The target is the uncharacterized protein YycE from Bacillus subtilis.

Target sequence: MGKRFSSFQAAQIRIARPTGQLDEIIRFYEEGLCLKRIGEFSQHNGYDGVMFGLPHADYHLEFTQYEGGSTAPVPHPDSLLVFYVPNAVELAAITSKLKHMGYQEVESENPYWSNGGVTIEDPDGWRIVFMNSKGISGK

Starting binder sequence: SEKEKLKIAKKRLDGLVKKFEKNGVKVSEKDVKKVLNSDSLEDFYKFFKKYYEKLQEKVGYSESNKFFLSLPKDMQSLAILAYLNQ

Folding the sequences together gives this model.
């Protein structure tokens, strides 16, 4: 472990996104991806929210819905959440489940993700990639 | 059709065992008999995960992924269900 990691250490990382359809988001991430709900709140400064843990990670996703309503912007097709799933059976299982729930597989914008990956849109159009690889550290 | 899936699992079991052993994974006869005598897919799901994960540990993901893709389509479907019904 020669050199110090960057100029700071984060105790935790949160990736927060707004949604206009919190219940549908919960269906995708909790029921579909089987992510563990690690927190939630309602009517906090006009927001309802839910937080999902990520597999083997110290960071989590947060989704919030404002009581006044809003349409979340459509994300760019290259705005991705990538899960590296080296076990092909697990990858087939999760992607088959999502398709049976009615979620659409889409062609990746960057063709890199088509070689061993499956891209599925969440309810807000955010693209989730399941890539059959160990990721960077596995190379 | 749980009954149909169970019948397929039992029918394919000998072939699956032979494929595991061809790849250097020794399969317990006790475990095989437990699946054959079972009225539930649960014992097959546990069997598949146990030995597939032993294979994966032995040969790595690249070779275990090839193993999975080489299975008959109905067995691939059962393998997927084993991981969905953990």
């Amino acid at each position: 472990m020669g050199k110090r990691f960057s100029s700071f250490q984060a105790a935790q990382i949160r990736i927060a996104r707004p949604t206009g359809q919190l219940d549908e988001i919960i269906r995708f991430y909790e029921e579909g991806l089987c992510l563990k709900r690690i927190g939630e709140f309602s009517q906090h400064n006009g927001y309802d929210g839910v937080m999902f843990g990520l597999p083997h990670a110290d960071y989590h996703l947060e989704f919030t819905q404002y009581e006044g309503g809003s349409t979340a912007p459509v994300p760019h097709p290259d705005s991705l959440l990538v899960f590296y799933v080296p076990n092909a059976v697990e990858l087939a299982a999760i992607t088959s489940k999502l398709k049976h729930m009615g979620y659409q597989e889409v062609e990746s914008e960057n063709p890199y993700w088509s070689n061993g990956g499956v891209t599925i849109e969440d309810p807000d159009g955010w693209r989730i990639v399941f890539m059959n690889s160990k990721g960077i550290s596995g190379k | 059709s749980e009954k149909e899936k169970l019948k397929i699992a039992k029918k394919r079991l000998d072939g699956l065992v032979k494929k595991f052993e061809k790849n250097g994974v020794k399969v317990s006869e006790k475990d095989v008999k437990k699946v054959l005598n079972s009225d539930s897919l649960e014992d097959f799901y546990k069997f598949f995960k146990k030995y597939y994960e032993k294979l994966q540990e032995k040969v790595g993901y690249s070779e275990s992924n090839k193993f999975f893709l080489s299975l008959p389509k109905d067995m691939q479907s059962l393998a997927i269900l084993a991981y969905l019904n953990q």

All structures and binding outcomes here are computed predictions, and none has been measured in an experiment.

## Design 1: S28D, L69K, L84I

The binder's Leu84, in helix 5, rests against target Ala93 and Lys97, while its Ser28 (loop) and Leu69 (helix 4) make no lasting contact. Do S28D, L69K and L84I weaken the interaction?

No, the predicted interaction tightens slightly, and this becomes the running best. Binder Ile84 keeps target Ala93 but loses Lys97, and the other new residues stay off the target, so the contacts do not explain the gain.

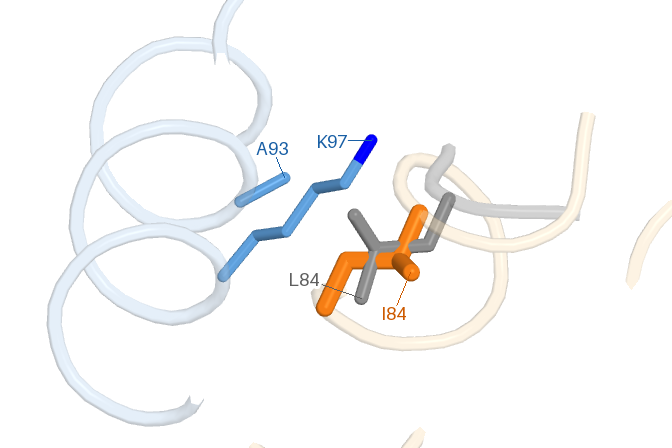
L84I beside target Ala93 and Lys97, with the old side chain gray, the new one orange and target residues blue. Only one of the repeated predictions is pictured each time, with dashes for its possible hydrogen bonds; some don't hold up in repeat predictions, and the text doesn't count them.

## Design 2: K66A

Binder Lys66, in helix 4, has no stable contact with the target. Following K66A, how does the binder compare with the running best?

It is predicted to bind slightly better, and the edit is kept. The alanine makes no contact either, and binder Asn65 loses its hydrogen bond to target Asn132. Alanine favors helices, so it may help by steadying helix 4.

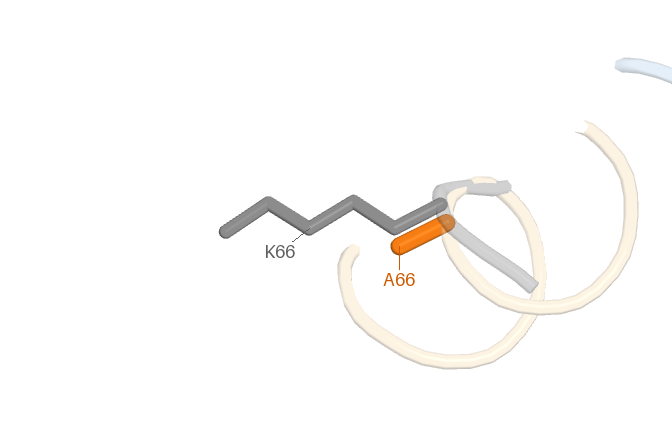
K66A, with no target residue near enough to be drawn.

## Design 3: K69R, S77D, I84L

Binder Ile84 touches target Ala93, while the binder's Lys69 and Ser77 (helix 5) have no regular partner on the target. How would K69R, S77D and I84L change engagement?

They leave predicted engagement about the same and are not kept. Binder Arg69 and Asn65 both gain hydrogen bonds to target Asn132, the leucine still meets target Ala93, and the aspartate stays free. Added hydrogen bonds do not necessarily improve a design.

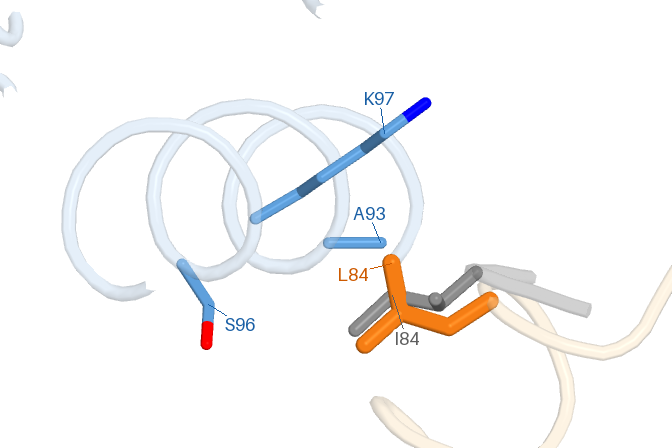
I84L beside target Ala93, Ser96 and Lys97.

## Design 4: Y45F, Q56E, N85S

In binder helix 3, Gln56 lies against target Asn87. Binder Tyr45 (helix 3) and Asn85 (helix 5) make no lasting contact. Do Y45F, Q56E and N85S hurt or help binding?

Neither, by the prediction, so the running best stands. Of the new residues only Glu56 engages, hydrogen-bonding to target Asn87. Binder Asn65 regains its bond to target Asn132, but binder Ile80 and Tyr83 lose touch with target Ala93 and Glu90, respectively. Polar gains and packing losses may cancel.

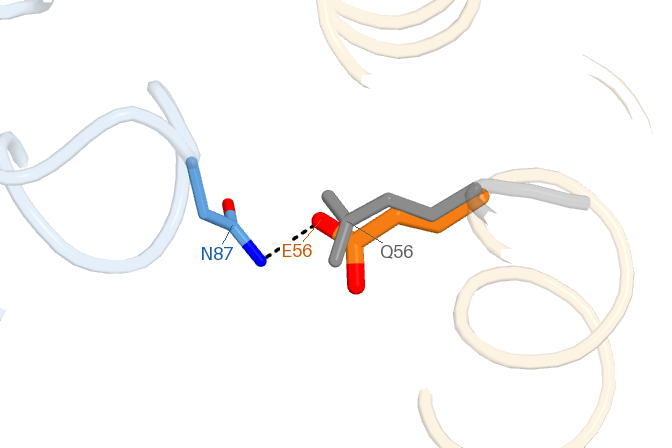
Q56E beside target Asn87.

## Design 5: Y52V, Q56H, I80Q

In binder helix 3, Tyr52 meets target Val89 and Gln56 meets target Asn87. In helix 5, Ile80 covers target Ala92 and Ala93. Which binds more strongly, the design with Y52V, Q56H and I80Q or the running best?

The running best, by a large predicted margin. The edited binder cannot be placed reliably, so its contacts are unknown. Shortening the tyrosine while putting a polar amide over the alanines may strip too much cover from this hydrophobic patch, though no edit is tested alone.

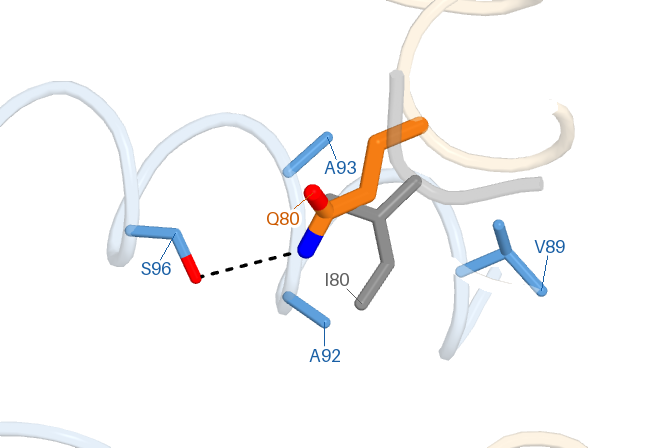
I80Q beside target Val89, Ala92, Ala93 and Ser96.

## Design 6: Y61T, F68I, Y83R

In binder helix 4, Tyr61 lies against target Pro86, Asn87 and Lys134, and Phe68 against target Ala88 and Val89. Binder Tyr83, in helix 5, meets target Val89 and Glu90. Do Y61T, F68I and Y83R improve or worsen binding?

They greatly worsen predicted binding and are dropped. No trustworthy arrangement of the complex emerges. Each edit removes an aromatic ring, and the combined loss of broad packing surfaces is a likely cause.

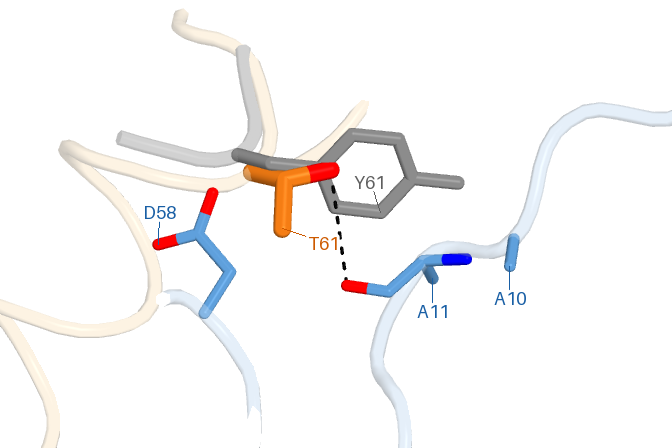
Y61T, with the old binder overlaid on the new pose and target Ala10, Ala11 and Asp58 drawn.

## Design 7: Y61V, N65W, F68M

Binder Asn65, in helix 4, hydrogen-bonds to the target backbone at Pro86 and Ala88 and nestles against the latter. Flanking it, Tyr61 covers target Pro86, Asn87 and Lys134, and Phe68 covers target Ala88 and Val89. Do Y61V, N65W and F68M weaken the interaction?

Yes, the predicted interaction is far weaker, and the running best stays. The binder's position becomes uncertain. Bulky tryptophan probably cannot reproduce the small amide's backbone bonds, and losing the flanking rings may add to the damage.

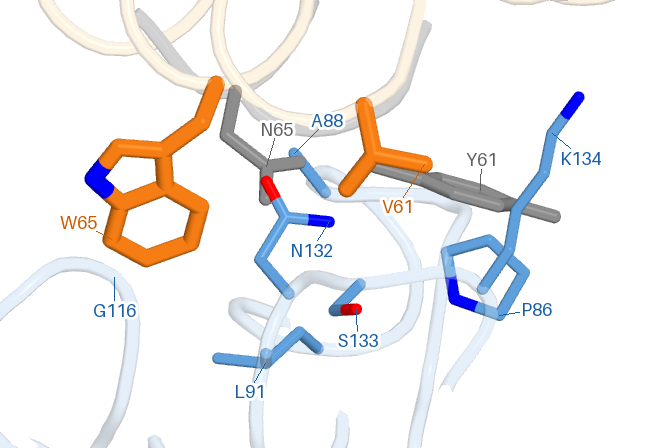
Y61V and N65W, with the old binder overlaid on the new pose, among target residues including Pro86, Ala88, Asn132 and Lys134.

## Design 8: E53D, I84L

Binder Glu53, in helix 3, has no settled contact, and Ile84 touches target Ala93. Following E53D and I84L, how does the binder compare with the running best?

It is expected to bind comparably, and neither edit is kept. The aspartate stays free, the leucine adds target Lys97, and binder Asn65 recovers its bond to target Asn132. Leucine and isoleucine seem nearly interchangeable here.

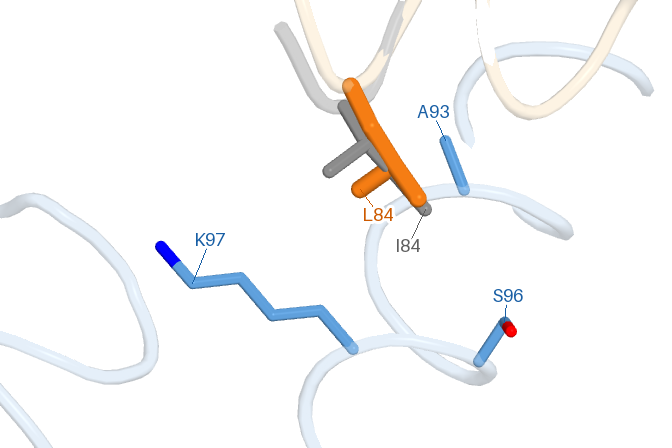
I84L with target Ala93, Ser96 and Lys97.

## Design 9: S38G, F68Y, I84L

Binder Phe68 sits on target Ala88 and Val89, and binder Ile84 on target Ala93. Ser38, in a binder loop, makes no lasting contact. How would S38G, F68Y and I84L change engagement?

They strengthen predicted engagement, and all are carried forward. The tyrosine keeps the same partners, the leucine adds target Lys97, and the glycine stays off the target. Since I84L appeared in two neutral designs, the other edits are likelier contributors. Glycine may relax the loop, while tyrosine keeps the ring and adds a polar tip that may suit the interface's edge.

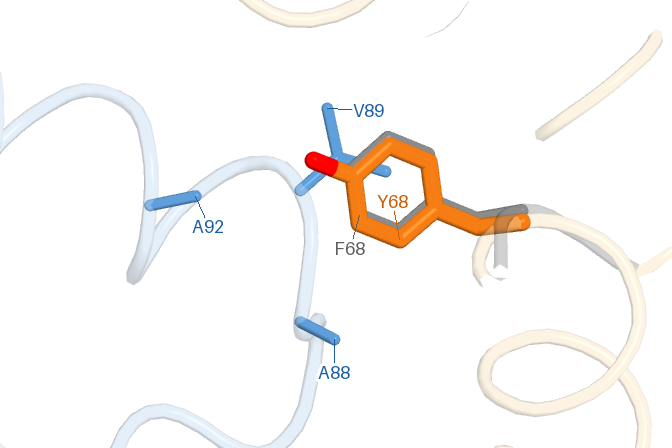
F68Y beside target Ala88, Val89 and Ala92.

## Design 10: G38S, Q56E, Y68F

Binder Gly38 has no stable contact, Gln56 now only grazes target Asn87, and binder Tyr68 covers target Ala88 and Val89. Which binds more strongly, the design with G38S, Q56E and Y68F or the running best?

The running best is predicted to bind more strongly and stays. The glutamate hydrogen-bonds to target Asn87 and the phenylalanine adds target Ala92, so lost contacts are not the explanation. Q56E was part of a neutral design earlier, which suggests that binder Gly38, Tyr68 or both matter.

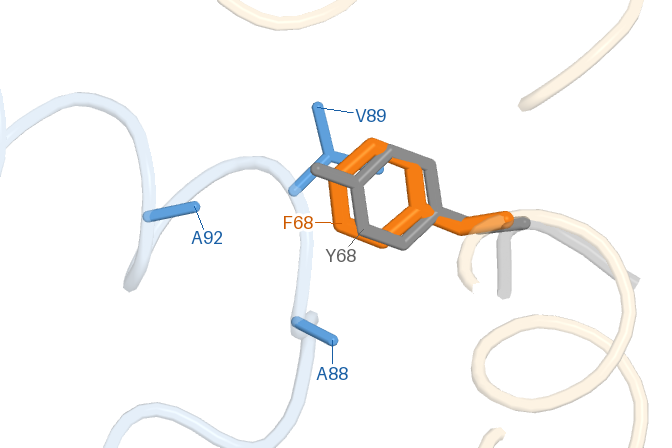
Y68F beside target Ala88, Val89 and Ala92.

## Design 11: K49P, S77D

Neither Lys49, in binder helix 3, nor Ser77, in helix 5, holds a contact with the target. Do K49P and S77D hurt or help binding?

They help, according to the prediction, and both are kept. Neither new residue engages the target, so the contacts offer no reason. Proline restricts the backbone and usually disrupts a helix, so a change in the binder's own shape is possible, but its effect cannot be separated from the aspartate's.

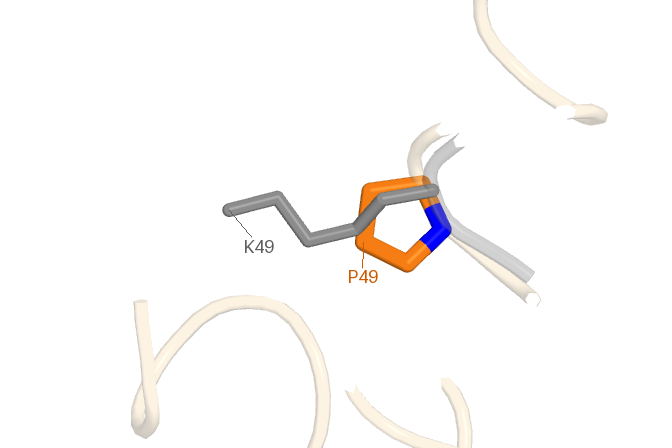
K49P, with no target residue close enough to show.

## Design 12: D28S, S62D, K69R

The binder's Asp28, in a loop, and Ser62 and Lys69, in helix 4, all lack lasting target contacts. Do D28S, S62D and K69R improve or worsen binding?

They improve predicted binding, giving a new running best. Of these residues only Arg69 reaches the target, its long side chain hydrogen-bonding to target Asn132. That bond may contribute, but it also formed in design 3 without a net gain, so the accompanying edits or the changed background probably matter too.

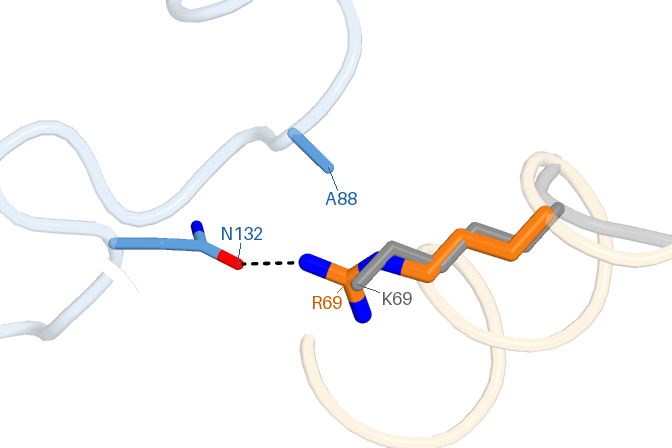
K69R beside target Ala88 and Asn132.

## Design 13: I80N, Y83N

Binder Ile80 covers target Ala92 and Ala93, and binder Tyr83 lies along target Val89 and Glu90. Do I80N and Y83N weaken the interaction?

Yes, they weaken the modelled interaction and are dropped. The asparagines keep the old partners, binder Asn83 adds target Ala93, and binder Tyr68 adds target Ala92. The trouble is probably chemical: amides give up favorable contact with water to sit on a largely nonpolar surface, and gain no hydrogen bonds to the target in return.

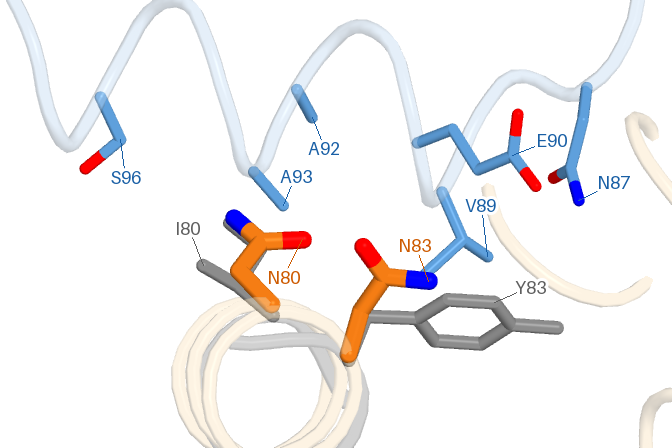
Y83N and I80N among target residues including Val89, Glu90, Ala92 and Ala93.

## Design 14: G38S, R69L

Binder Arg69 hydrogen-bonds to target Asn132, while binder Gly38 stays off the target. Following G38S and R69L, how does the binder compare with the running best?

It is predicted to bind slightly worse, so the running best holds. Neither new residue makes a stable contact, and binder Leu84 slips away from target Lys97. The lost hydrogen bond could account for the dip, but so could G38S, which was also in design 10.

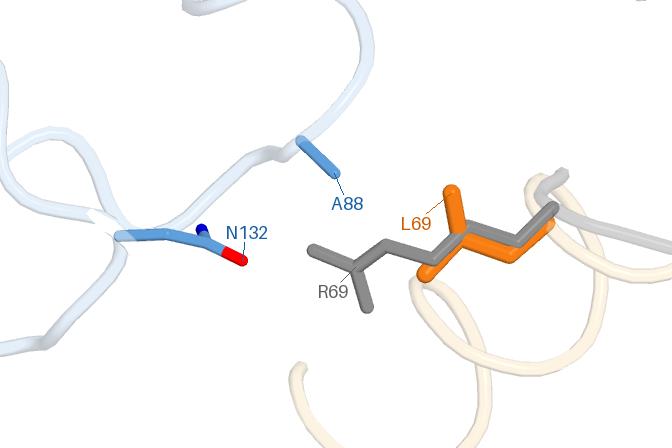
R69L beside target Ala88 and Asn132.

## Design 15: N65I, A79Y, I80Y

Binder Asn65 hydrogen-bonds to target Asn132 and to the target backbone at Pro86 and Ala88. In binder helix 5, Ala79 brushes target Val89, and Ile80 covers target Ala92 and Ala93. How would N65I, A79Y and I80Y change engagement?

They sharply weaken predicted engagement and are discarded. The binder finds no dependable placement. Isoleucine's side chain cannot form hydrogen bonds, and the new tyrosines may crowd the target helix; either could be responsible.

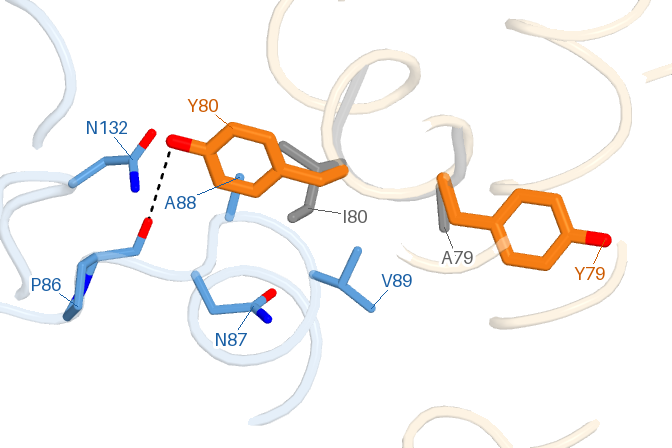
I80Y and A79Y, with the old binder overlaid on the new pose and target Pro86, Asn87, Ala88, Val89 and Asn132 drawn.

## Design 16: Y52Q, Y68W, L84M

Binder Tyr52 touches target Val89, binder Tyr68 covers target Ala88 and Val89, and binder Leu84 meets target Ala93 and Lys97. Do Y52Q, Y68W and L84M hurt or help binding?

Neither; predicted binding is about the same, and the edits are not kept. The tryptophan adds target Ala92 and the methionine target Ser96, but the glutamine only skims target Val89, and binder Asn65 and Arg69 lose their bonds to target Asn132. Wider packing may offset those losses.

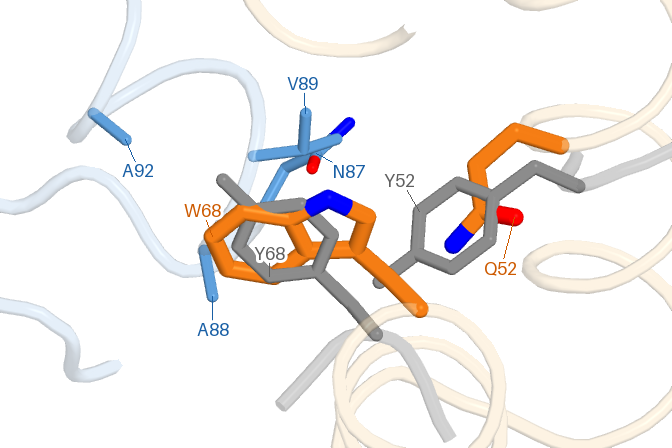
Y68W and Y52Q beside target Asn87, Ala88, Val89 and Ala92.

## What this target wants

The overall best is design 12, which differs from the start by S38G, K49P, S62D, K66A, F68Y, L69R and S77D. It is predicted to bind far better than the starting binder, although confidence in its modelled interface is only moderate.

Final binder sequence: SEKEKLKIAKKRLDGLVKKFEKNGVKVSEKDVKKVLNGDSLEDFYKFFPKYYEKLQEKVGYDESNAFYRSLPKDMQDLAILAYLNQ

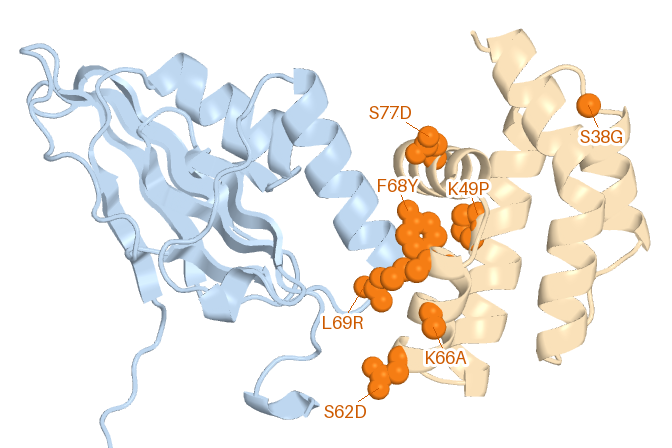
The whole final complex, with the target pale blue, the binder pale orange and side chains that differ from the start as orange spheres.

The predictions favor hydrophobic cover for the target helix at Ala88, Val89, Ala92 and Ala93. On the binder, that means an aromatic ring at 68, with tyrosine the best supported, along with Ile80, Tyr83 and a nonpolar chain at 84, where leucine, isoleucine and methionine all appear tolerated. Binder Tyr52 adds cover but seems replaceable in some combinations.

Against the target's loops, the favored designs keep binder Tyr61 for packing and the small amide of binder Asn65 for bonding to the backbone of target Pro86 and Ala88. Binder Arg69 may help, though bonds to target Asn132 do not consistently track the outcome. Binder residues without target contacts also appear to count, including Ala66 and possibly Gly38 and Pro49.

Most of this evidence comes from grouped edits. With that caution, the predictions argue against stripping several aromatic rings at once, replacing binder Asn65 with a hydrophobic residue, crowding binder positions 79 and 80 with large rings, or putting polar amides at binder positions 80 and 83.